Student: The target is a probable nicotinate-nucleotide adenylyltransferase from Cyanobacteriota: MGKIAIFGGTFDPVHWGHLLMAQTAVSQFGLDKVIWVPDPSPPHKSHRVSVDCQRRREMVSAAIADRSDFVLSPQQDDPTGRSYAVETFLYLQSTDPDAQWYWIIGSDAFQSLPQWHRCLEISQLCYWLVAPRPYQRENESGDLQTTHFHITQIVEQMATLRVPIRFSVLEMPAIGISSSLIRQYCLKGRDLRYLVPETVRTYITAQKLYQPLPQT
The starting minibinder is: DVAALPIRILRSIVANSNRFRRVRLRRQRPRRDDEDGSTTYTFTFDIEDNDDDDDDDDDDDSFTVTITITIRNNNFTVTIDVDDDDDDN

A model of the two together, with the target as the first chain:
Amino acid sequence: MGKIAIFGGTFDPVHWGHLLMAQTAVSQFGLDKVIWVPDPSPPHKSHRVSVDCQRRREMVSAAIADRSDFVLSPQQDDPTGRSYAVETFLYLQSTDPDAQWYWIIGSDAFQSLPQWHRCLEISQLCYWLVAPRPYQRENESGDLQTTHFHITQIVEQMATLRVPIRFSVLEMPAIGISSSLIRQYCLKGRDLRYLVPETVRTYITAQKLYQPLPQT
Amino acid sequence: DVAALPIRILRSIVANSNRFRRVRLRRQRPRRDDEDGSTTYTFTFDIEDNDDDDDDDDDDDSFTVTITITIRNNNFTVTIDVDDDDDDN
């Protein structure tokens, strides 16, 4: 019986924080495969600093190329132009119905789960693997207290909104790398080394992604 | 802190309704699993969305929320079950 996780996200761009989340999930839960699912284009026009889905998919493909247990999801054309998480999950589940299904997610995205389309359905269909949120350490004795506080915030929210769910927290350091930080670095002309895999860094440079808007 | 969690949840439920609700918290002693050394906490909230002192069995929802938290070393596993006891609302 295989253990398969979905890792949905915008990946704009993918970065080492994402790769650490996926690797931690593999190590902690014995996953056989992680399916990376870049979000499709927004229903309306993209912001100029965001790149289209094809380029984000190419960056993810480059970032995971050396891992046979990381695969990019098949690209799906939706005639309605929509792609909801629950529909993506049901499609992928149908290709391996005997697998144990997990979903890798960041803490902020997890807290938004009650607002997702058919949230009560999707929340019960898989086991959620939640990355810890970056948090400023106060005068605490160790990482356990920081993780414990983070979990109680999530539990309070989900219980108050009465969202049935099963989840575990990924045992990893909170990582301060974000796609928005990387996009900000690009706007300022700063080097991206050690924030993203080198294949992603060279792709961003070669394709001139995330550049400042021309002055009018 | 897990021990403070039931009070925080109770407070949040009341704040979100903007009204008093009948919320009853039941908790069990933490249970230890001898095989893996984990400790399990169970909190149960019985929630009624009624007017104050409503004497009739009205159509408001009645829910039970059960929270199970299992801790082993630094690992946390959480289950939140919601049971809609009766659709009389």

Tutor: All structures and binding effects here are computed predictions, not laboratory measurements.

Student: Might the binder mutant p.Ser12Glu + p.Asn73Trp + p.Asn75Lys be expected to bind more poorly?

Tutor: Yes, much poorer binding is expected, with no reliable complex. Binder Ser12, in the first helix, hydrogen-bonds to target Glu156, which a glutamate could repel. The other two positions have little contact but may contribute.

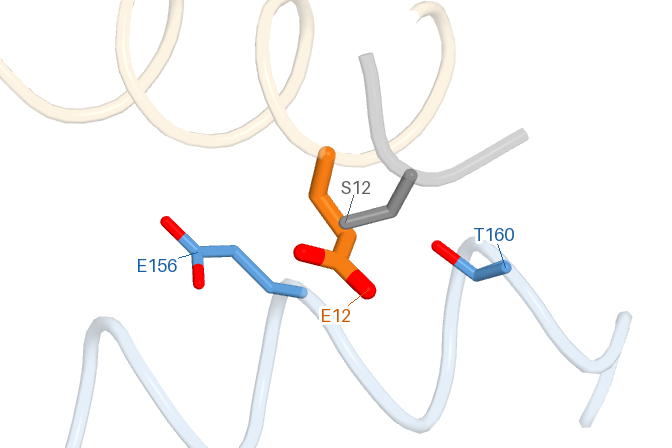
The p.Ser12Glu substitution by target Glu156 and Thr160, with the old side chain gray, the new orange and the target blue. Throughout, dashed lines are the polar contacts of just the one model drawn; some don't hold up in repeat predictions, and the text doesn't count them.

Student: With p.Arg8Gly + p.Asn16Tyr + p.Arg21Ala, would the complex be more or less stable?

Tutor: Less stable, as modelled. Binder Arg8 forms a salt bridge with target Glu156 and a hydrogen bond to Thr152; glycine makes neither and may loosen the helix. Binder Tyr16 gains a hydrogen bond to target Ala159's backbone, apparently without compensating.

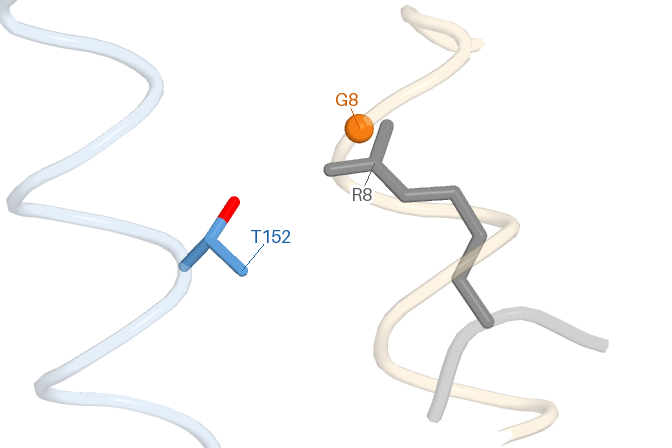
The p.Arg8Gly substitution near target Thr152, with the old binder overlaid on the new pose.

Student: Does p.Leu5Phe + p.Ser12Arg + p.Arg21Tyr render the binder less effective?

Tutor: Yes, far less by prediction, and no convincing pose emerges. Binder Leu5 rests against target Thr152, Val155 and Glu156. Extra bulk there or at position 12 might crowd the target's helix.

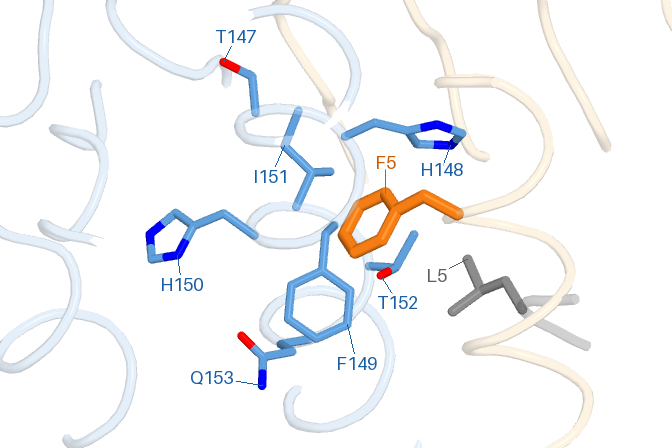
The p.Leu5Phe substitution, overlaid on the earlier pose, near target His148, Ile151 and Thr152.

Student: Does p.Arg8Lys + p.Ile9Tyr retain less affinity than the reference, our best design so far?

Tutor: Yes, much less is predicted, with no dependable pose. Lysine keeps the charge but has fewer hydrogen-bond donors, while tyrosine may not fit where binder Ile9 meets target Glu156 and Ala159.

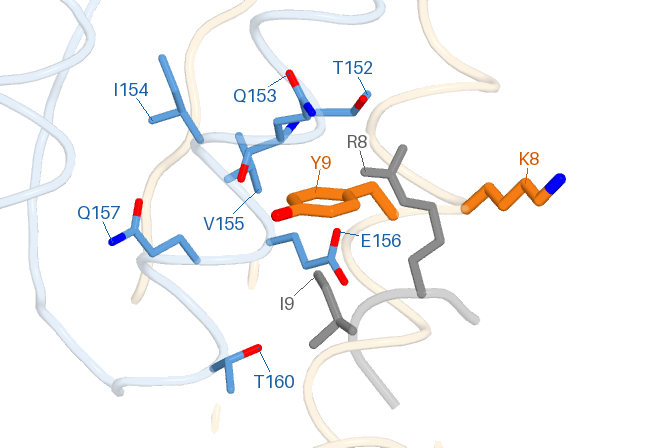
The p.Arg8Lys + p.Ile9Tyr mutant, overlaid on the earlier pose, near target Thr152 and Glu156.

Student: If we introduced p.Asn16Asp + p.Asn75Asp, should we expect improvement?

Tutor: No, expect a steep decline and an unresolved pose. Binder Asn16 touches target Thr160, and Asn75 grazes target Gln28 and Glu171. New negative charges might be repelled by nearby glutamates.

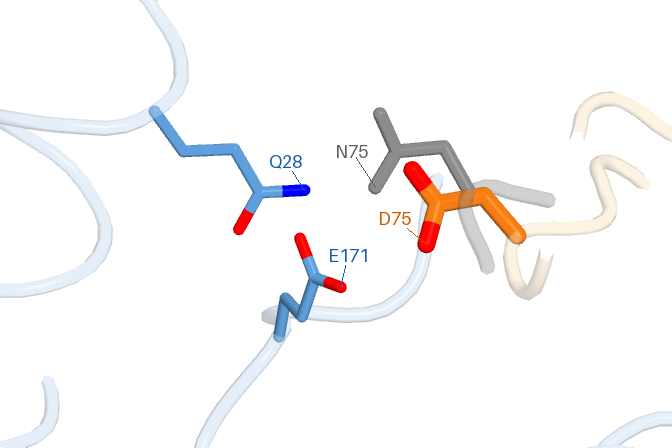
The p.Asn75Asp substitution, overlaid on the earlier pose, near target Gln28 and Glu171.

Student: Would p.Ile9Tyr + p.Phe76Leu leave the binder binding any differently?

Tutor: Yes, far more weakly in the prediction. The binder shifts, and Tyr9 meets target Thr152 instead of Glu156 and Ala159. On the binder's fifth strand, Leu76 keeps phenylalanine's contact with target Ile151 but loses His148 and the backbone bond to Val169.

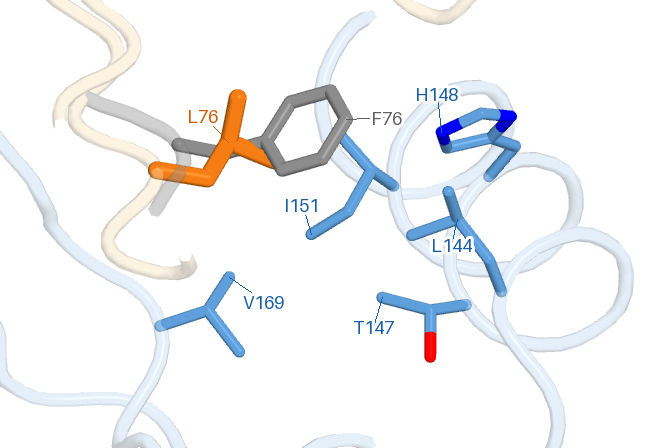
The p.Phe76Leu substitution near target His148, Ile151 and Val169.

Student: Might p.Asn74Arg + p.Thr77Glu be expected to bind more poorly?

Tutor: No, it should bind better, and it becomes the reference. The contacts don't explain why: binder Arg74 finds no steady partner, and Glu77 gives up threonine's hydrogen bond to target Ser168, only brushing that residue, Tyr127 and Phe167.

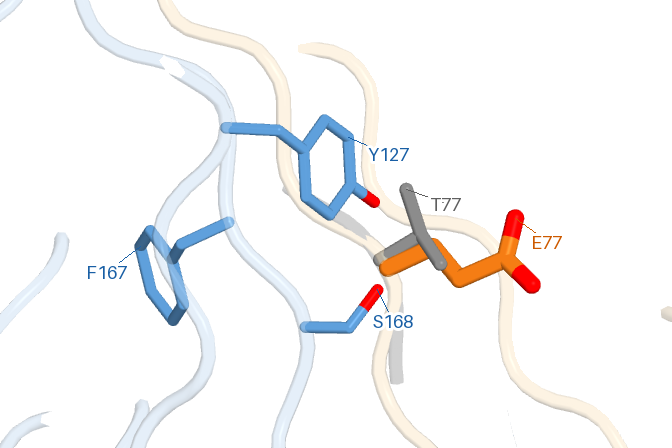
The p.Thr77Glu substitution near target Tyr127, Phe167 and Ser168.

Student: If p.Asp1Tyr + p.Phe63Leu + p.Val82Pro went in, would the complex be more or less stable?

Tutor: Less stable, computationally. Binder Tyr1 only grazes target His148, and positions 63 and 82 still touch target Arg162. Leucine offers arginine no aromatic face, and proline may distort the strand's end, but neither explanation is isolated.

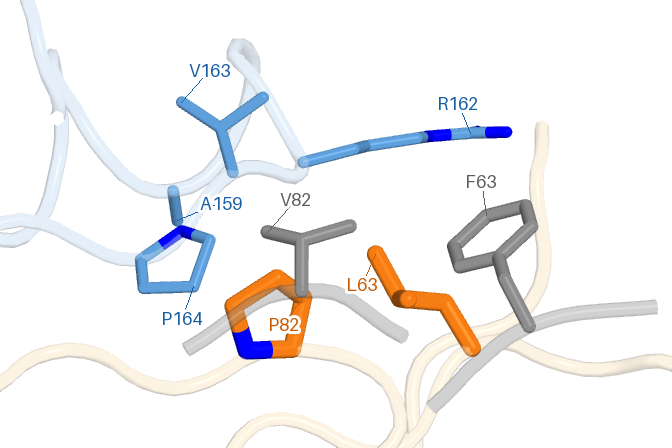
The p.Phe63Leu and p.Val82Pro substitutions near target Arg162, Val163 and Pro164.

Student: Does p.Ile13Leu + p.Phe76Leu + p.Ile80Thr render the binder less effective?

Tutor: No, it is predicted to be more effective, and all three substitutions join the reference. Binder Thr80 keeps isoleucine's backbone pairing with target Ile165 and adds side-chain hydrogen bonds to the backbone of Val163 and Ile165. Binder Leu13 rests on target Val155 and Glu156, where isoleucine only skimmed Thr160. Binder Leu76 keeps target Ile151, loses His148 and bonds through its backbone to Ser168. The pose shifts, bringing binder Ile9 against target His148 and Ile151. The credit belongs to the combination.

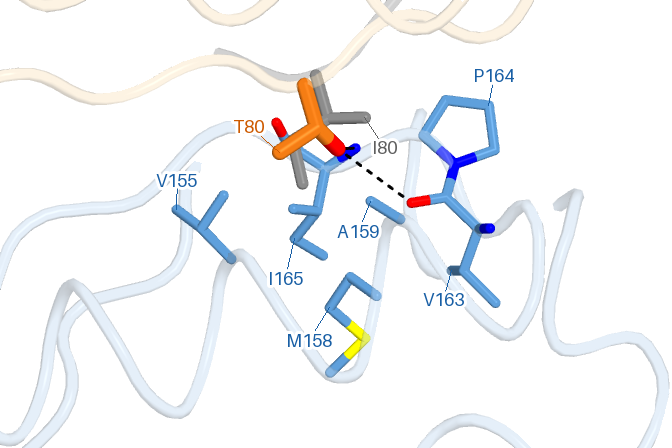
The p.Ile80Thr substitution near target Val155, Val163 and Ile165.

Student: Does p.Ile9Tyr + p.Asp33Asn retain less affinity than this reference?

Tutor: Yes, far less, as computed. Binder Tyr9 leaves target His148 and Ile151 for Glu156 and Ala159, and binder Arg8 and Ser12 lose their hydrogen bonds to His148. Position 33 makes no lasting contact either way, so the ring probably displaces the helix.

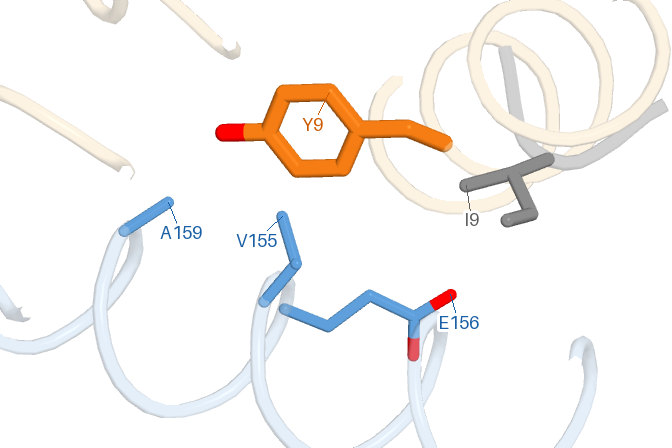
The p.Ile9Tyr substitution near target Glu156 and Ala159, with the old binder overlaid on the new pose.

Student: Should we expect p.Leu13Met + p.Asp49Ser to improve the binder?

Tutor: No, expect a decline. Serine removes the salt bridge from binder loop residue Asp49 to target Arg162. Binder Met13 trades target Val155 for Ala159, and Ile9 slips off target His148 and Ile151. Either substitution could be responsible.

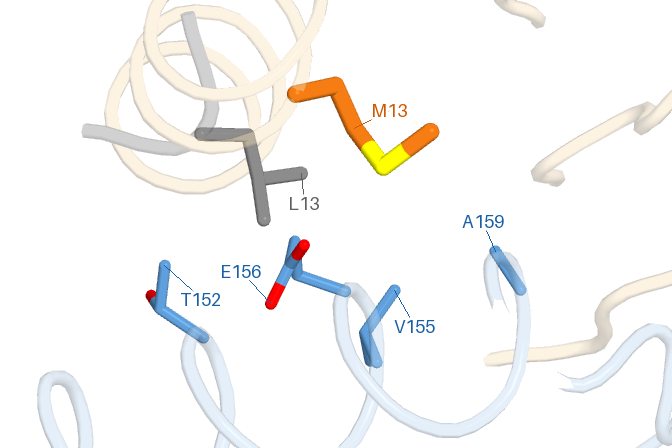
The p.Leu13Met substitution near target Val155, Glu156 and Ala159.

Student: Would p.Asn75Gly + p.Thr79Ile + p.Val82Ile change binding?

Tutor: Yes, it is modelled as weaker. Binder Asn75 now hydrogen-bonds to the side chain and backbone of target Gln28, and glycine loses both. Binder Ile79 still meets target Arg166 and Ile82 adds target Pro164, but Ile9 again loses its partners.

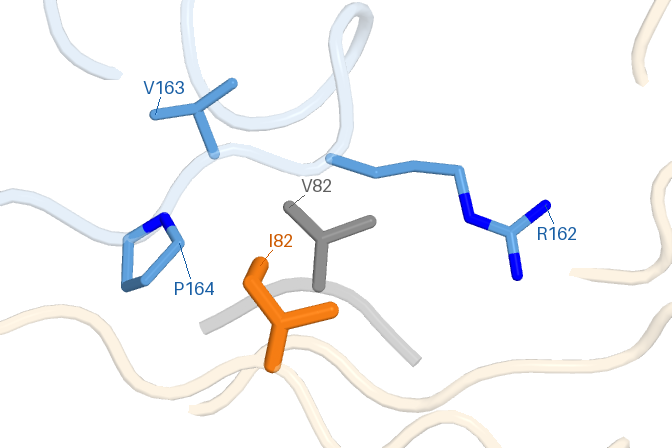
The p.Val82Ile substitution near target Arg162, Val163 and Pro164.

Student: Might p.Ile9Tyr + p.Thr79Ile + p.Val82Ile be expected to bind more poorly?

Tutor: Yes, far poorer binding is expected, with no trustworthy pose. The previous mutant still docks with both isoleucines, which points to Tyr9 fitting badly against target His148 and Ile151.

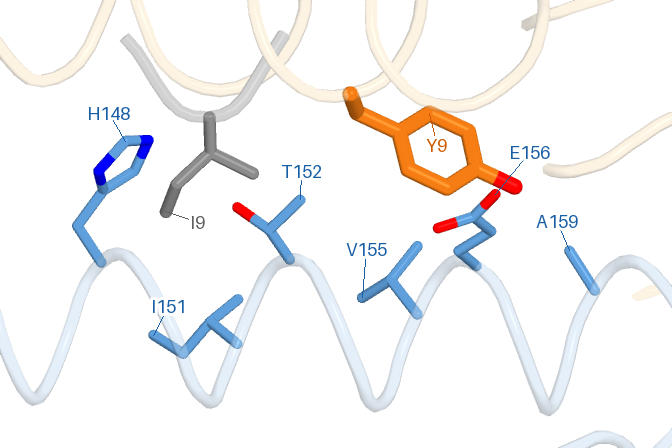
The p.Ile9Tyr substitution, overlaid on the earlier pose, near target His148 and Ile151.

Student: With p.Leu13Ile + p.Leu76Tyr + p.Val82Ala, would the complex be more or less stable?

Tutor: Much less stable, by prediction. Binder Tyr76 adds target Thr147 and a hydrogen bond to Val169's backbone. However, Ile13 loses target Val155 and Glu156, and the small Ala82 hardly reaches target Arg162. Lost packing may outweigh the gains.

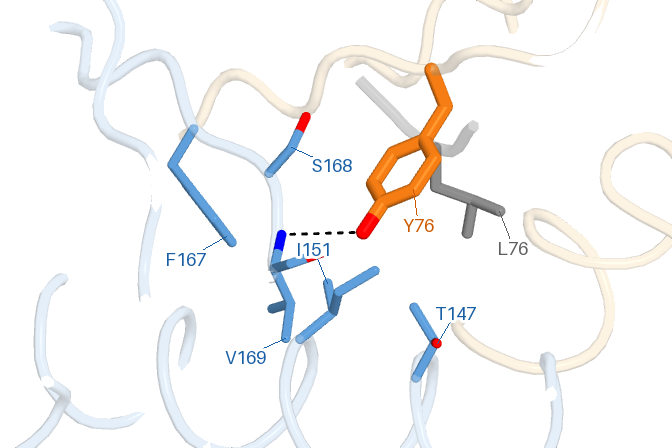
The p.Leu76Tyr substitution near target Thr147, Ile151, Ser168 and Val169.

Student: Does p.Ser12Leu + p.Thr80Lys + p.Val82Trp render the binder less effective?

Tutor: Yes, much less, as modelled. Binder Leu12 cannot make serine's hydrogen bond to target His148. Lys80 bonds to the backbone of target Met158, Leu161 and Val163, but loses Val155 and may pay for bringing charge into a hydrophobic patch. Binder Trp82 stays on target Arg162, while Phe63 leaves it.

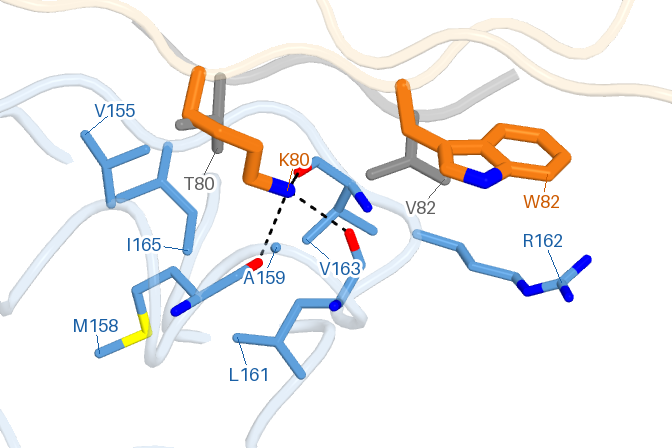
The p.Thr80Lys and p.Val82Trp substitutions near target Met158, Leu161, Arg162 and Val163.

Student: Does p.Thr80Ile + p.Asp84Tyr retain less affinity than the reference?

Tutor: Yes, far less is predicted. Binder Ile80 moves to target Phe167, losing threonine's hydrogen bonds and the pairing with Ile165. Binder Tyr84 touches target Arg162 without aspartate's salt bridge. Earlier designs dock with Ile80, so that reversal alone may not explain the drop.

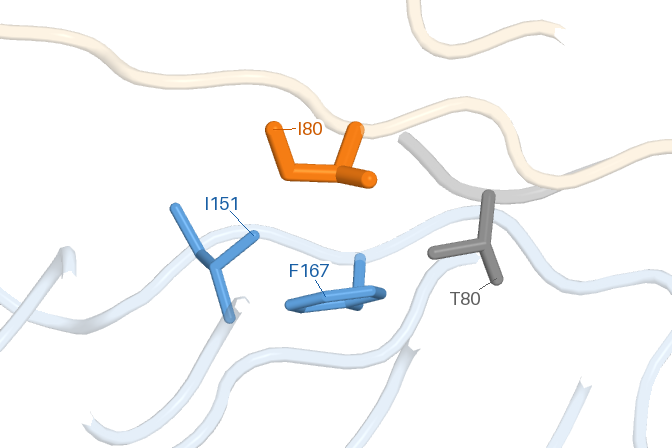
The p.Thr80Ile substitution near target Ile151 and Phe167, with the old binder overlaid on the new pose.

Student: Which design is best overall?

Tutor: The predictions favor p.Ile13Leu + p.Asn74Arg + p.Phe76Leu + p.Thr77Glu + p.Ile80Thr, whose interface is confidently modelled: DVAALPIRILRSLVANSNRFRRVRLRRQRPRRDDEDGSTTYTFTFDIEDNDDDDDDDDDDDSFTVTITITIRNRNLEVTTDVDDDDDDN

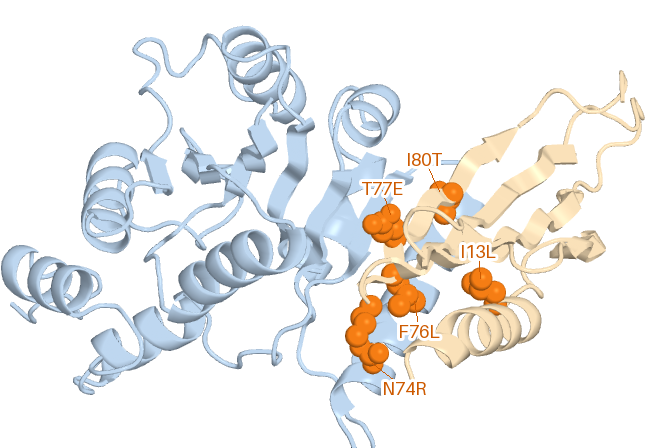
The final complex, with the target pale blue, the binder pale orange and the substituted side chains as orange spheres.

Student: What does this target want from a binder?

Tutor: The predictions favor a helix against the target's helix and a strand paired with target Ile165 and Phe167. On the binder's helix, that means aliphatic Leu5, Ile9 and Leu13, with Arg8 and a small Ser12 hydrogen-bonding to target His148. On its strand, Leu76 and Val78 cover target Ile151, Asn75 bonds to target Gln28, and Thr80 combines packing with hydrogen bonds to the target's backbone. Binder Phe63 and Val82 lean on target Arg162, while Asp49 and Asp84 complement its charge.

The predictions argue most consistently against tyrosine at binder position 9. They also discourage larger residues at 12, replacing Val82 or Asn75, and removing those aspartates, although each of these changes appears only alongside others.